A nanobody against a Sediminispirochaeta response regulator receiver protein

The site on this Sediminispirochaeta response regulator receiver protein posed a mixed chemical problem: aromatic and aliphatic side chains lay among many acidic ones. A binder had to cover the nonpolar surface while leaving nearby charges with either water or a partner.

Target sequence: MLKVFFVDDDTSILNSFRRLLQYYRKQFDFSFFNNGNDAVASDIVPDVLITDAMMPGLSGMDLISLLKERIPGLITIILSGEVGASFPDELGIDYFLEKPCDVEDIIDILEKYEA

Starting nanobody sequence: EVQLVESGGGLVQAGDSLRLSCTASGRTSGLGIRAWFRQAPGKEREFVSVINLNDGSTDYADSVRGRFSISADSAKNTVYLQMNSLKPEDTAVYYCAVGPRGVGRRVYTPDFYLHWGQGTQVTVSS

The two are predicted to dock like this:
Amino acid sequence: MLKVFFVDDDTSILNSFRRLLQYYRKQFDFSFFNNGNDAVASDIVPDVLITDAMMPGLSGMDLISLLKERIPGLITIILSGEVGASFPDELGIDYFLEKPCDVEDIIDILEKYEA
Amino acid sequence: EVQLVESGGGLVQAGDSLRLSCTASGRTSGLGIRAWFRQAPGKEREFVSVINLNDGSTDYADSVRGRFSISADSAKNTVYLQMNSLKPEDTAVYYCAVGPRGVGRRVYTPDFYLHWGQGTQVTVSS
């Protein structure tokens, strides 16, 4: 079962996704964090990181950089409200989803990596 | 549940033109990266062209740049590949693919894409 981190400092967004994604909890193992530091400190080793791009403290970019160093095969998904954002290739960001996004857009990606 | 259907392939002579179509059905919101790949017998599937439906930007493999043109009709949920000045080297099965926004060079690799069509054969005789 894929282990998925979902990180967003907006509690309202985080809680909305927690409710919507609970339908998929038999298929995927979700962990929800409202900041990057808690995600980094977790004992869980994720297969997938979904993170907001802009967060106070550790940004989504910082979070990806730190976790990718420990987990080279980590699949990374940025959620952003900004169209046309670009990111360095060396960070290893795999997907970019524009906010607002449907939970099904996330599930479509996750199912690709399900063994 | 997303399905892609290619059409427009066939047998043509070198120098001819063909227009391929790829119509998507099902839930395609958020799948704004659309691409064509091709696979010749005994070869790996290779990138041909990509369009970003959100901003209209396009890119092409060097081997087809200037001869092929990708476009879209949002009302029909269809992308097209106009192939001009066809060469025998263009003979392949052509596949359309869809994905979400990618980062950097990810969109040029088959592994990025989430859904694929069945393919349509293009054969260019000399």

Every structure and outcome described here was computed, and none was measured. Numbering runs sequentially along each chain, without an antibody scheme.

The starting nanobody bound in the model mainly through its third complementarity-determining loop, CDR3, which lay along the target strand carrying Y95 and F96 and reached the neighbouring helix. Binder R27, in CDR1, met that helix's acidic residues. A script chose the replacements, all in the binder, and each mutant was built from and compared with the incumbent, the best design so far.

1. The mutant with R to K at position 27 and R to W at position 106 was predicted to bind far less strongly than the incumbent. Binder R27 had formed salt bridges with target D105 and D108, and binder R106 with target D94. Tryptophan cannot form such a bridge, and lysine keeps the charge with different geometry, but no reliable pose emerged to show which mattered.

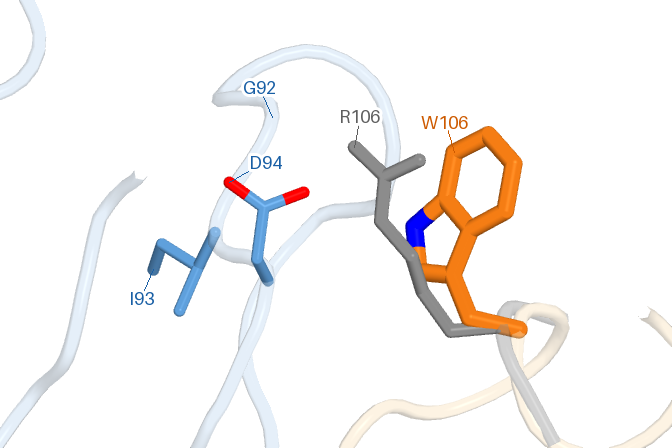
R to W at position 106 is shown on the incumbent's pose near target G92, I93 and D94, with the old side chain gray, the new one orange and target residues blue. The close-ups each come from a single predicted structure, whose polar contacts are dashed; some don't hold up in repeat predictions, and the text doesn't count them.

2. For F to V at position 112 and L to R at position 114, the prediction was, in short, far worse. In CDR3, F112 had rested against target Y95, and L114 against target D108, I109 and K112. The mutant could not be placed with confidence; shrinking one side chain and charging the other plausibly spoiled this packing.

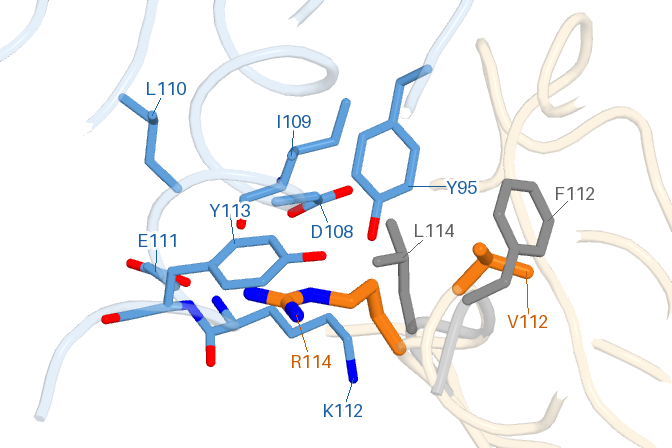
F to V at position 112 and L to R at position 114 are shown on the incumbent's pose near target Y95, I109 and K112.

3. With G to K at position 32, N to S at position 52, G to A at position 99 and R to S at position 105, predicted binding improved greatly. In CDR3, R105 had only grazed target D89, whereas the serine's backbone hydrogen-bonded to it. Binder L114 also gained contact with target Y95, and binder H115 with target D108. The other replaced positions made no steady contact before or after, so any contribution was probably indirect. No single replacement could be credited, and all were carried forward in the new incumbent.

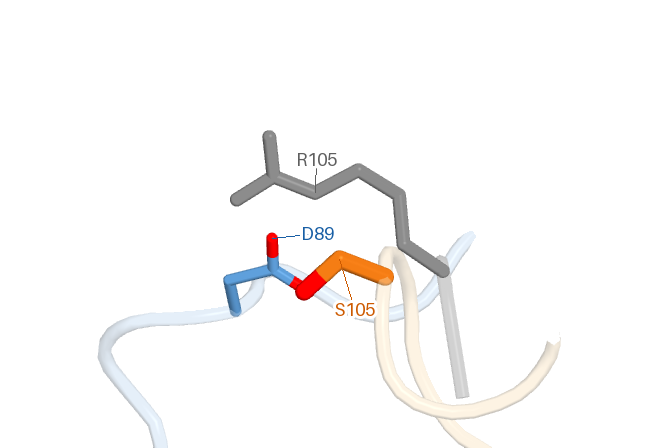
R to S at position 105 is shown beside target D89.

4. For R to F at position 27, N to K at position 54, P to L at position 100 and R to H at position 101, the computed call was far worse. Binder P100 had sat against target Y95 and I109, while binder N54 brushed target E98. Binder R27 and R101 had paired with target D105 and E98, respectively. Losing those charges may have hurt, though the mutant's pose was uncertain.

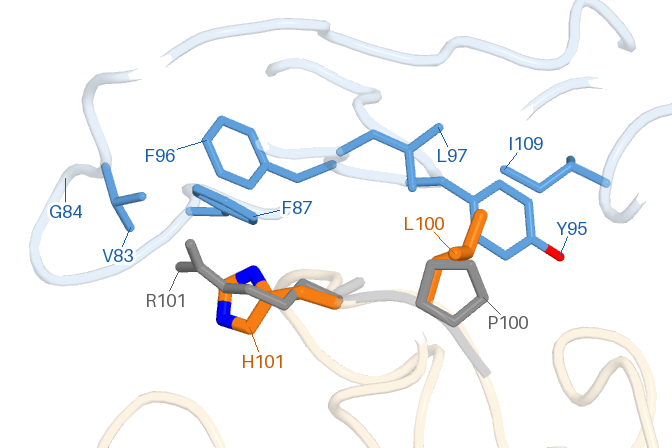
P to L at position 100 and R to H at position 101 are shown on the incumbent's pose near target Y95, F96 and I109.

5. The mutant carrying R to D at position 27, G to S at position 104, S to T at position 105 and F to T at position 112 was expected to bind far less tightly. No dependable pose resulted. Aspartate at 27 would probably repel target D105, and the other replacements may have disturbed hydrogen bonds to target D89 and packing against target Y95.

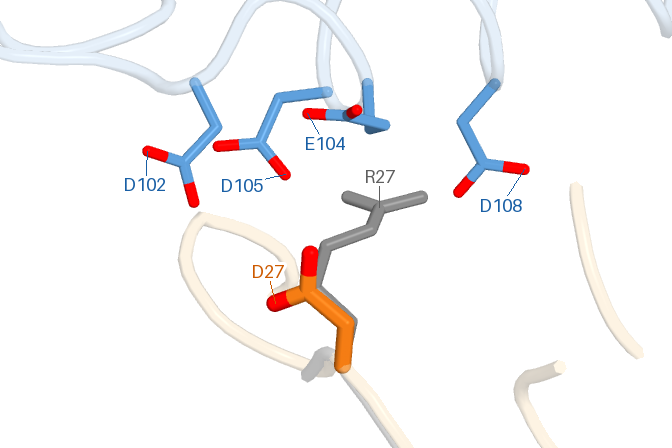
R to D at position 27 is shown on the incumbent's pose near target D102, E104, D105 and D108.

6. With R to V at position 101 and S to N at position 105, the mutant was predicted to bind less strongly. Valine kept the backbone pairing and packing with target F96 but lost the salt bridge to target E98. Asparagine lost the hydrogen bond to target D89. Either loss could explain the decline.

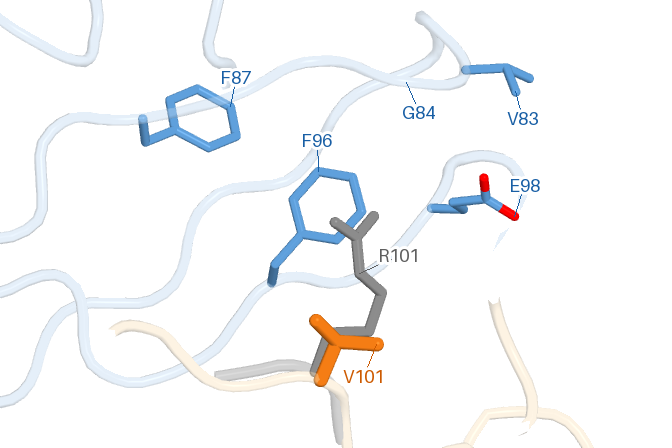
R to V at position 101 is shown near target F87, F96 and E98.

7. R to Y at position 106 with D to W at position 111 could be summed up as far worse in prediction. Binder R106 had formed a salt bridge with target D94, and binder D111 with target K112. Neutral aromatics could supply neither, a likely cause, although the mutant gave no trustworthy pose.

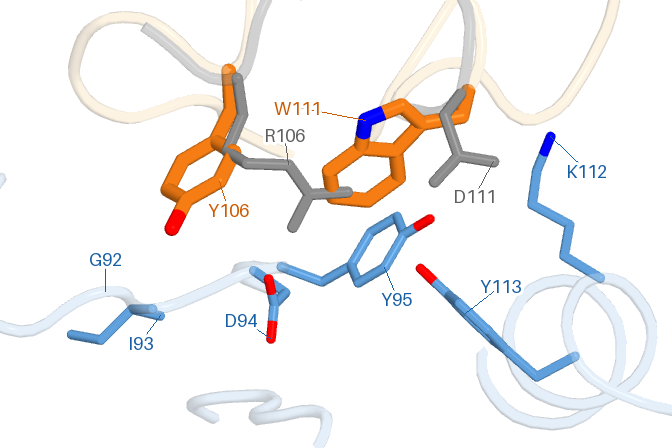
R to Y at position 106 and D to W at position 111 are shown near target D94, Y95 and K112.

8. With R to Y at position 27, R to G at position 101, V to N at position 103 and R to Y at position 106, modelled binding worsened sharply. The arginines facing target D105, E98 and D94 were gone, and a polar amide replaced the valine against target I93. Without a settled pose, these possible causes could not be separated.

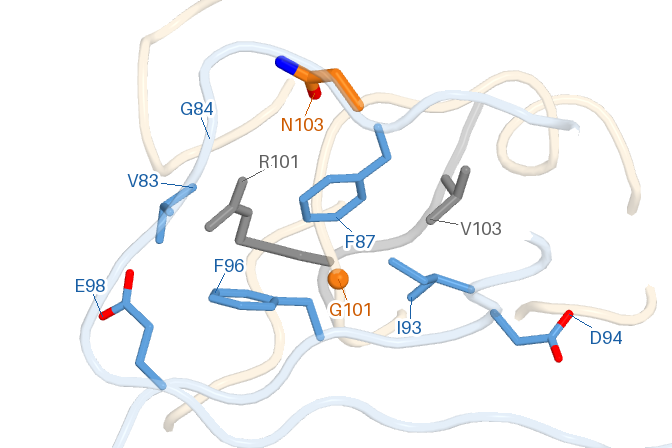
R to G at position 101 and V to N at position 103 are shown on the incumbent's pose near target I93, F96 and E98.

9. For P to F at position 100, R to F at position 101, D to E at position 111 and L to F at position 114, the computed call was worse. Binder F114 kept leucine's partners, and binder F100 left target Y95 while reaching L97, D105 and D108. The added packing apparently did not offset the lost salt bridges to target E98 and K112 and hydrogen bonds to target D89.

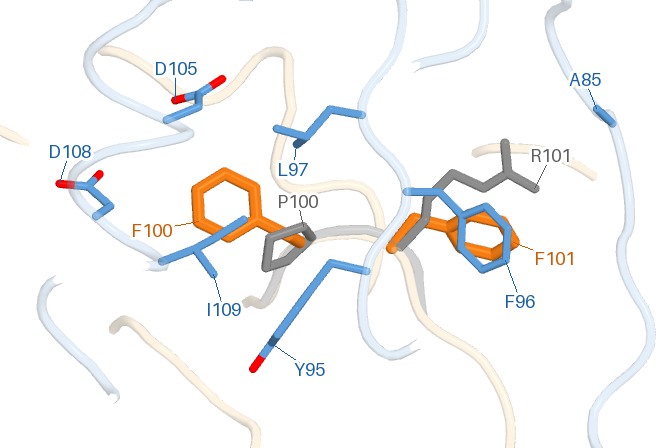
P to F at position 100 and R to F at position 101 are shown near target Y95, F96, L97 and I109.

10. The mutant with N to V at position 54 and G to N at position 102 was expected to bind far less tightly. Binder N54, in CDR2, had just brushed target E98, as binder G102 had target D94. Neither new residue made steady contact, and such small losses did not explain so large a decline.

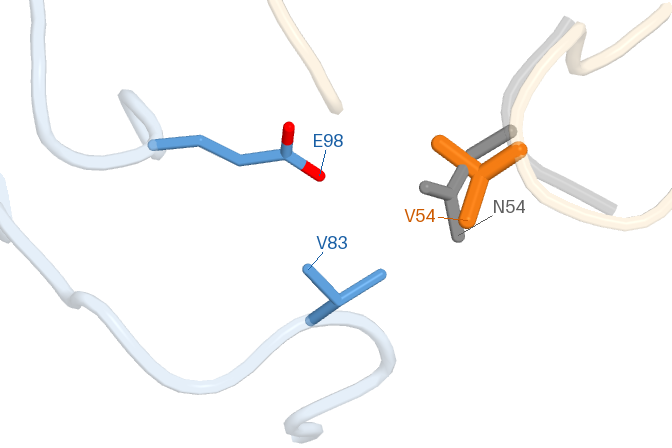
N to V at position 54 is shown near target V83 and E98.

11. With R to Y at position 101 and F to L at position 112, the mutant was predicted to bind less strongly. Contacts with target F96 and Y95 survived, but the salt bridge to target E98 disappeared, and binder H115 let go of target D108. Keeping the strand contacts was apparently not enough.

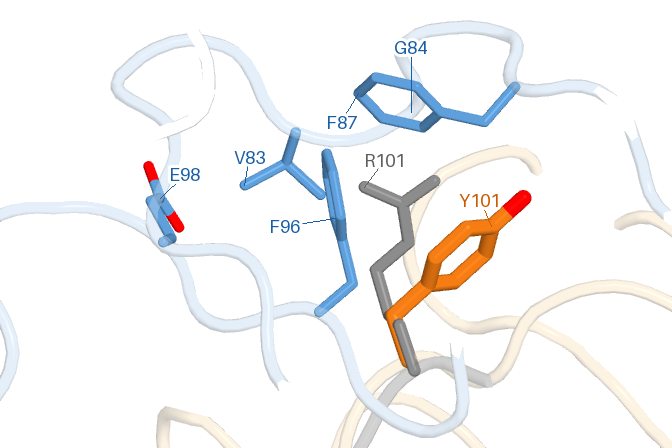
R to Y at position 101 is shown near target F87, F96 and E98.

12. For R to W at position 101 and G to H at position 104, the prediction was, in brief, far worse. Tryptophan added packing against target G84 and A85 but gave up the bridge to target E98. Binder positions 104 and 105 lost their hydrogen bonds to target D89, perhaps because the loop needed glycine's flexibility, and binder H115 again left target D108.

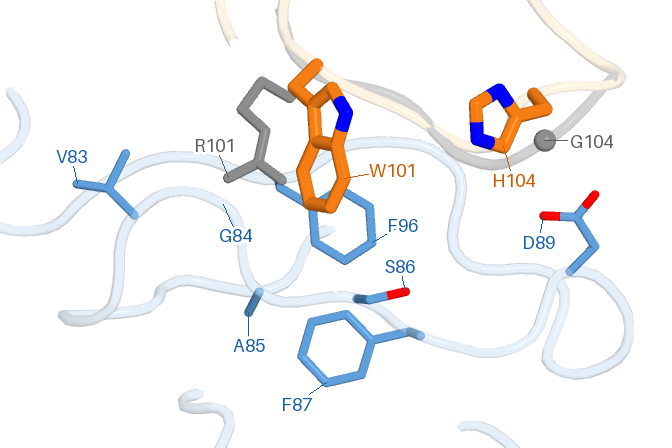
R to W at position 101 and G to H at position 104 are shown near target G84, A85, D89 and F96.

13. With F to S at position 112 and L to P at position 114, modelled binding worsened greatly. Both original side chains had covered target Y95, with leucine also reaching the helix. No convincing pose was found; serine offers little nonpolar surface, and proline may have distorted the loop.

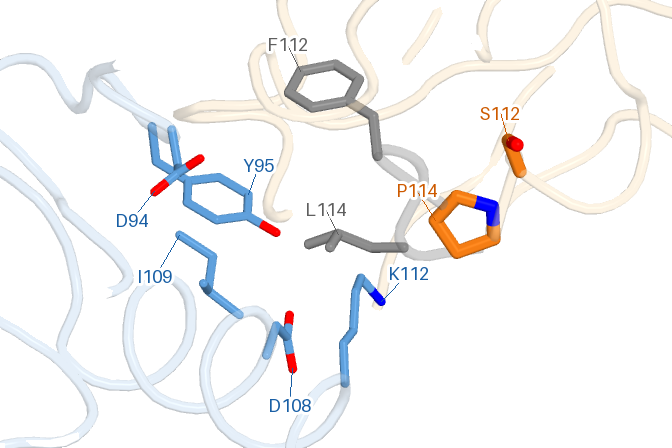
F to S at position 112 and L to P at position 114 are shown near target Y95, I109 and K112.

14. For R to P at position 27, G to N at position 104, S to L at position 105 and L to T at position 114, the computed call was far worse. The original residues had supplied a salt bridge to target D105, hydrogen bonds to target D89 and packing around target I109. Several regions may have suffered together, but the pose remained unresolved.

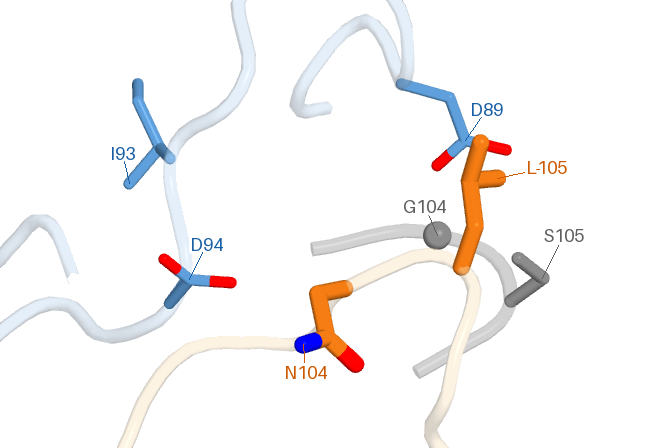
G to N at position 104 and S to L at position 105 are shown on the incumbent's pose near target D89, I93 and D94.

15. The mutant carrying R to H at position 27, S to H at position 105, D to Q at position 111 and Y to V at position 113 was expected to bind less tightly. Binder H27 hydrogen-bonded to target D102 and D105, and binder H105 to target D89, while the backbone bonds to target K112 persisted. The salt bridges to target D105 and K112 were lost, suggesting that neutral hydrogen bonds were an incomplete substitute.

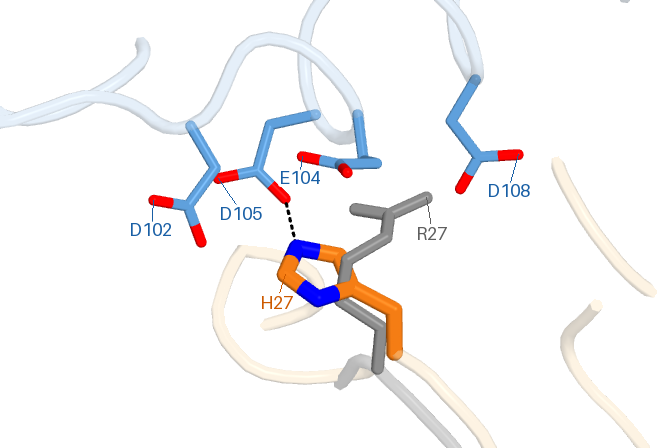
R to H at position 27 is shown near target D102, E104, D105 and D108.

16. With G to W at position 102 and T to N at position 109, predicted binding improved greatly, and both replacements were kept. The tryptophan only grazed target F96, and binder position 109 made no steady contact before or after. Instead, binder R101 gained a hydrogen bond to the backbone of target V83, and binder V103 gained packing against target Y95 and F96. Binder P100, G104 and L114 lost contacts with target I109, D89 and D108, respectively. CDR3 may have settled into a better fit, though neither replacement was tested alone.

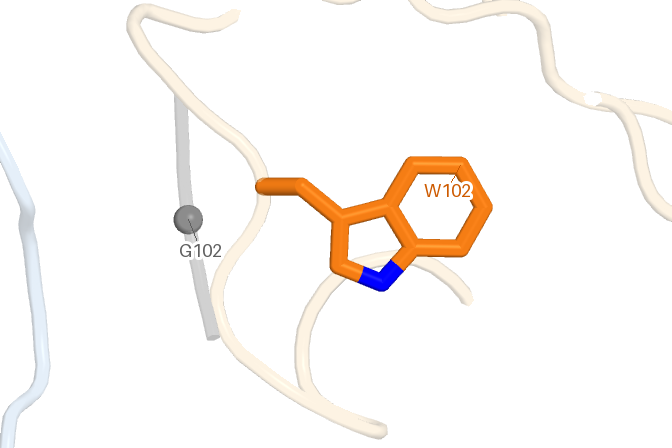
G to W at position 102 is shown with the earlier binder laid onto the mutant's pose and no target residue close enough to draw.

The best design overall was mutant 16, which also carried the replacements of mutant 3. It had a confidently modelled interface and was predicted to bind far better than the start.

Final sequence: EVQLVESGGGLVQAGDSLRLSCTASGRTSGLKIRAWFRQAPGKEREFVSVISLNDGSTDYADSVRGRFSISADSAKNTVYLQMNSLKPEDTAVYYCAVAPRWVGSRVYNPDFYLHWGQGTQVTVSS

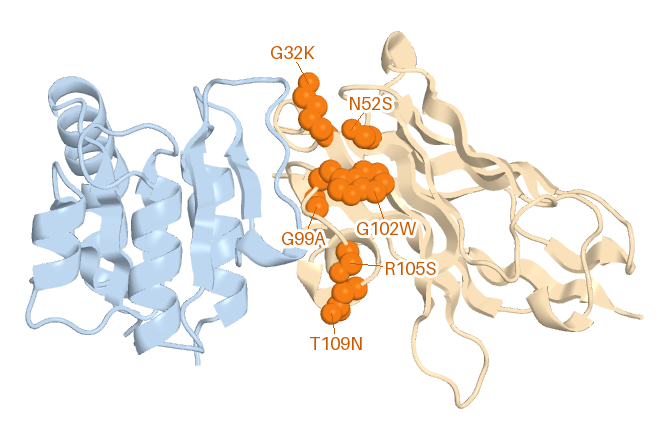
The final complex is shown with the target pale blue, the binder pale orange and side chains differing from the start as orange spheres.

The predictions favored a nonpolar centre bordered by positive charge. Binder P100, V103, F112 and L114 covered the target surface around I93, Y95, F96 and I109. Arginines at binder positions 27, 101 and 106 paired with the target's D102/D105/D108 cluster, E98 and D94, respectively. Small residues, G104 and S105, suited the binder loop beside target F87 and D89, while the backbone of binder residues 111 to 113 held target Y95 and K112, and binder H115 hydrogen-bonded to target D108.

The predictions disfavored mutants that removed those arginines, enlarged binder G104, replaced binder D111, or put small or polar residues at binder positions 112 and 114. Because replacements always came in groups, these preferences remained inferences. Both gains came from preserving the main contacts and changing residues that had little or no contact, although mutant 10 showed that such changes could also be costly.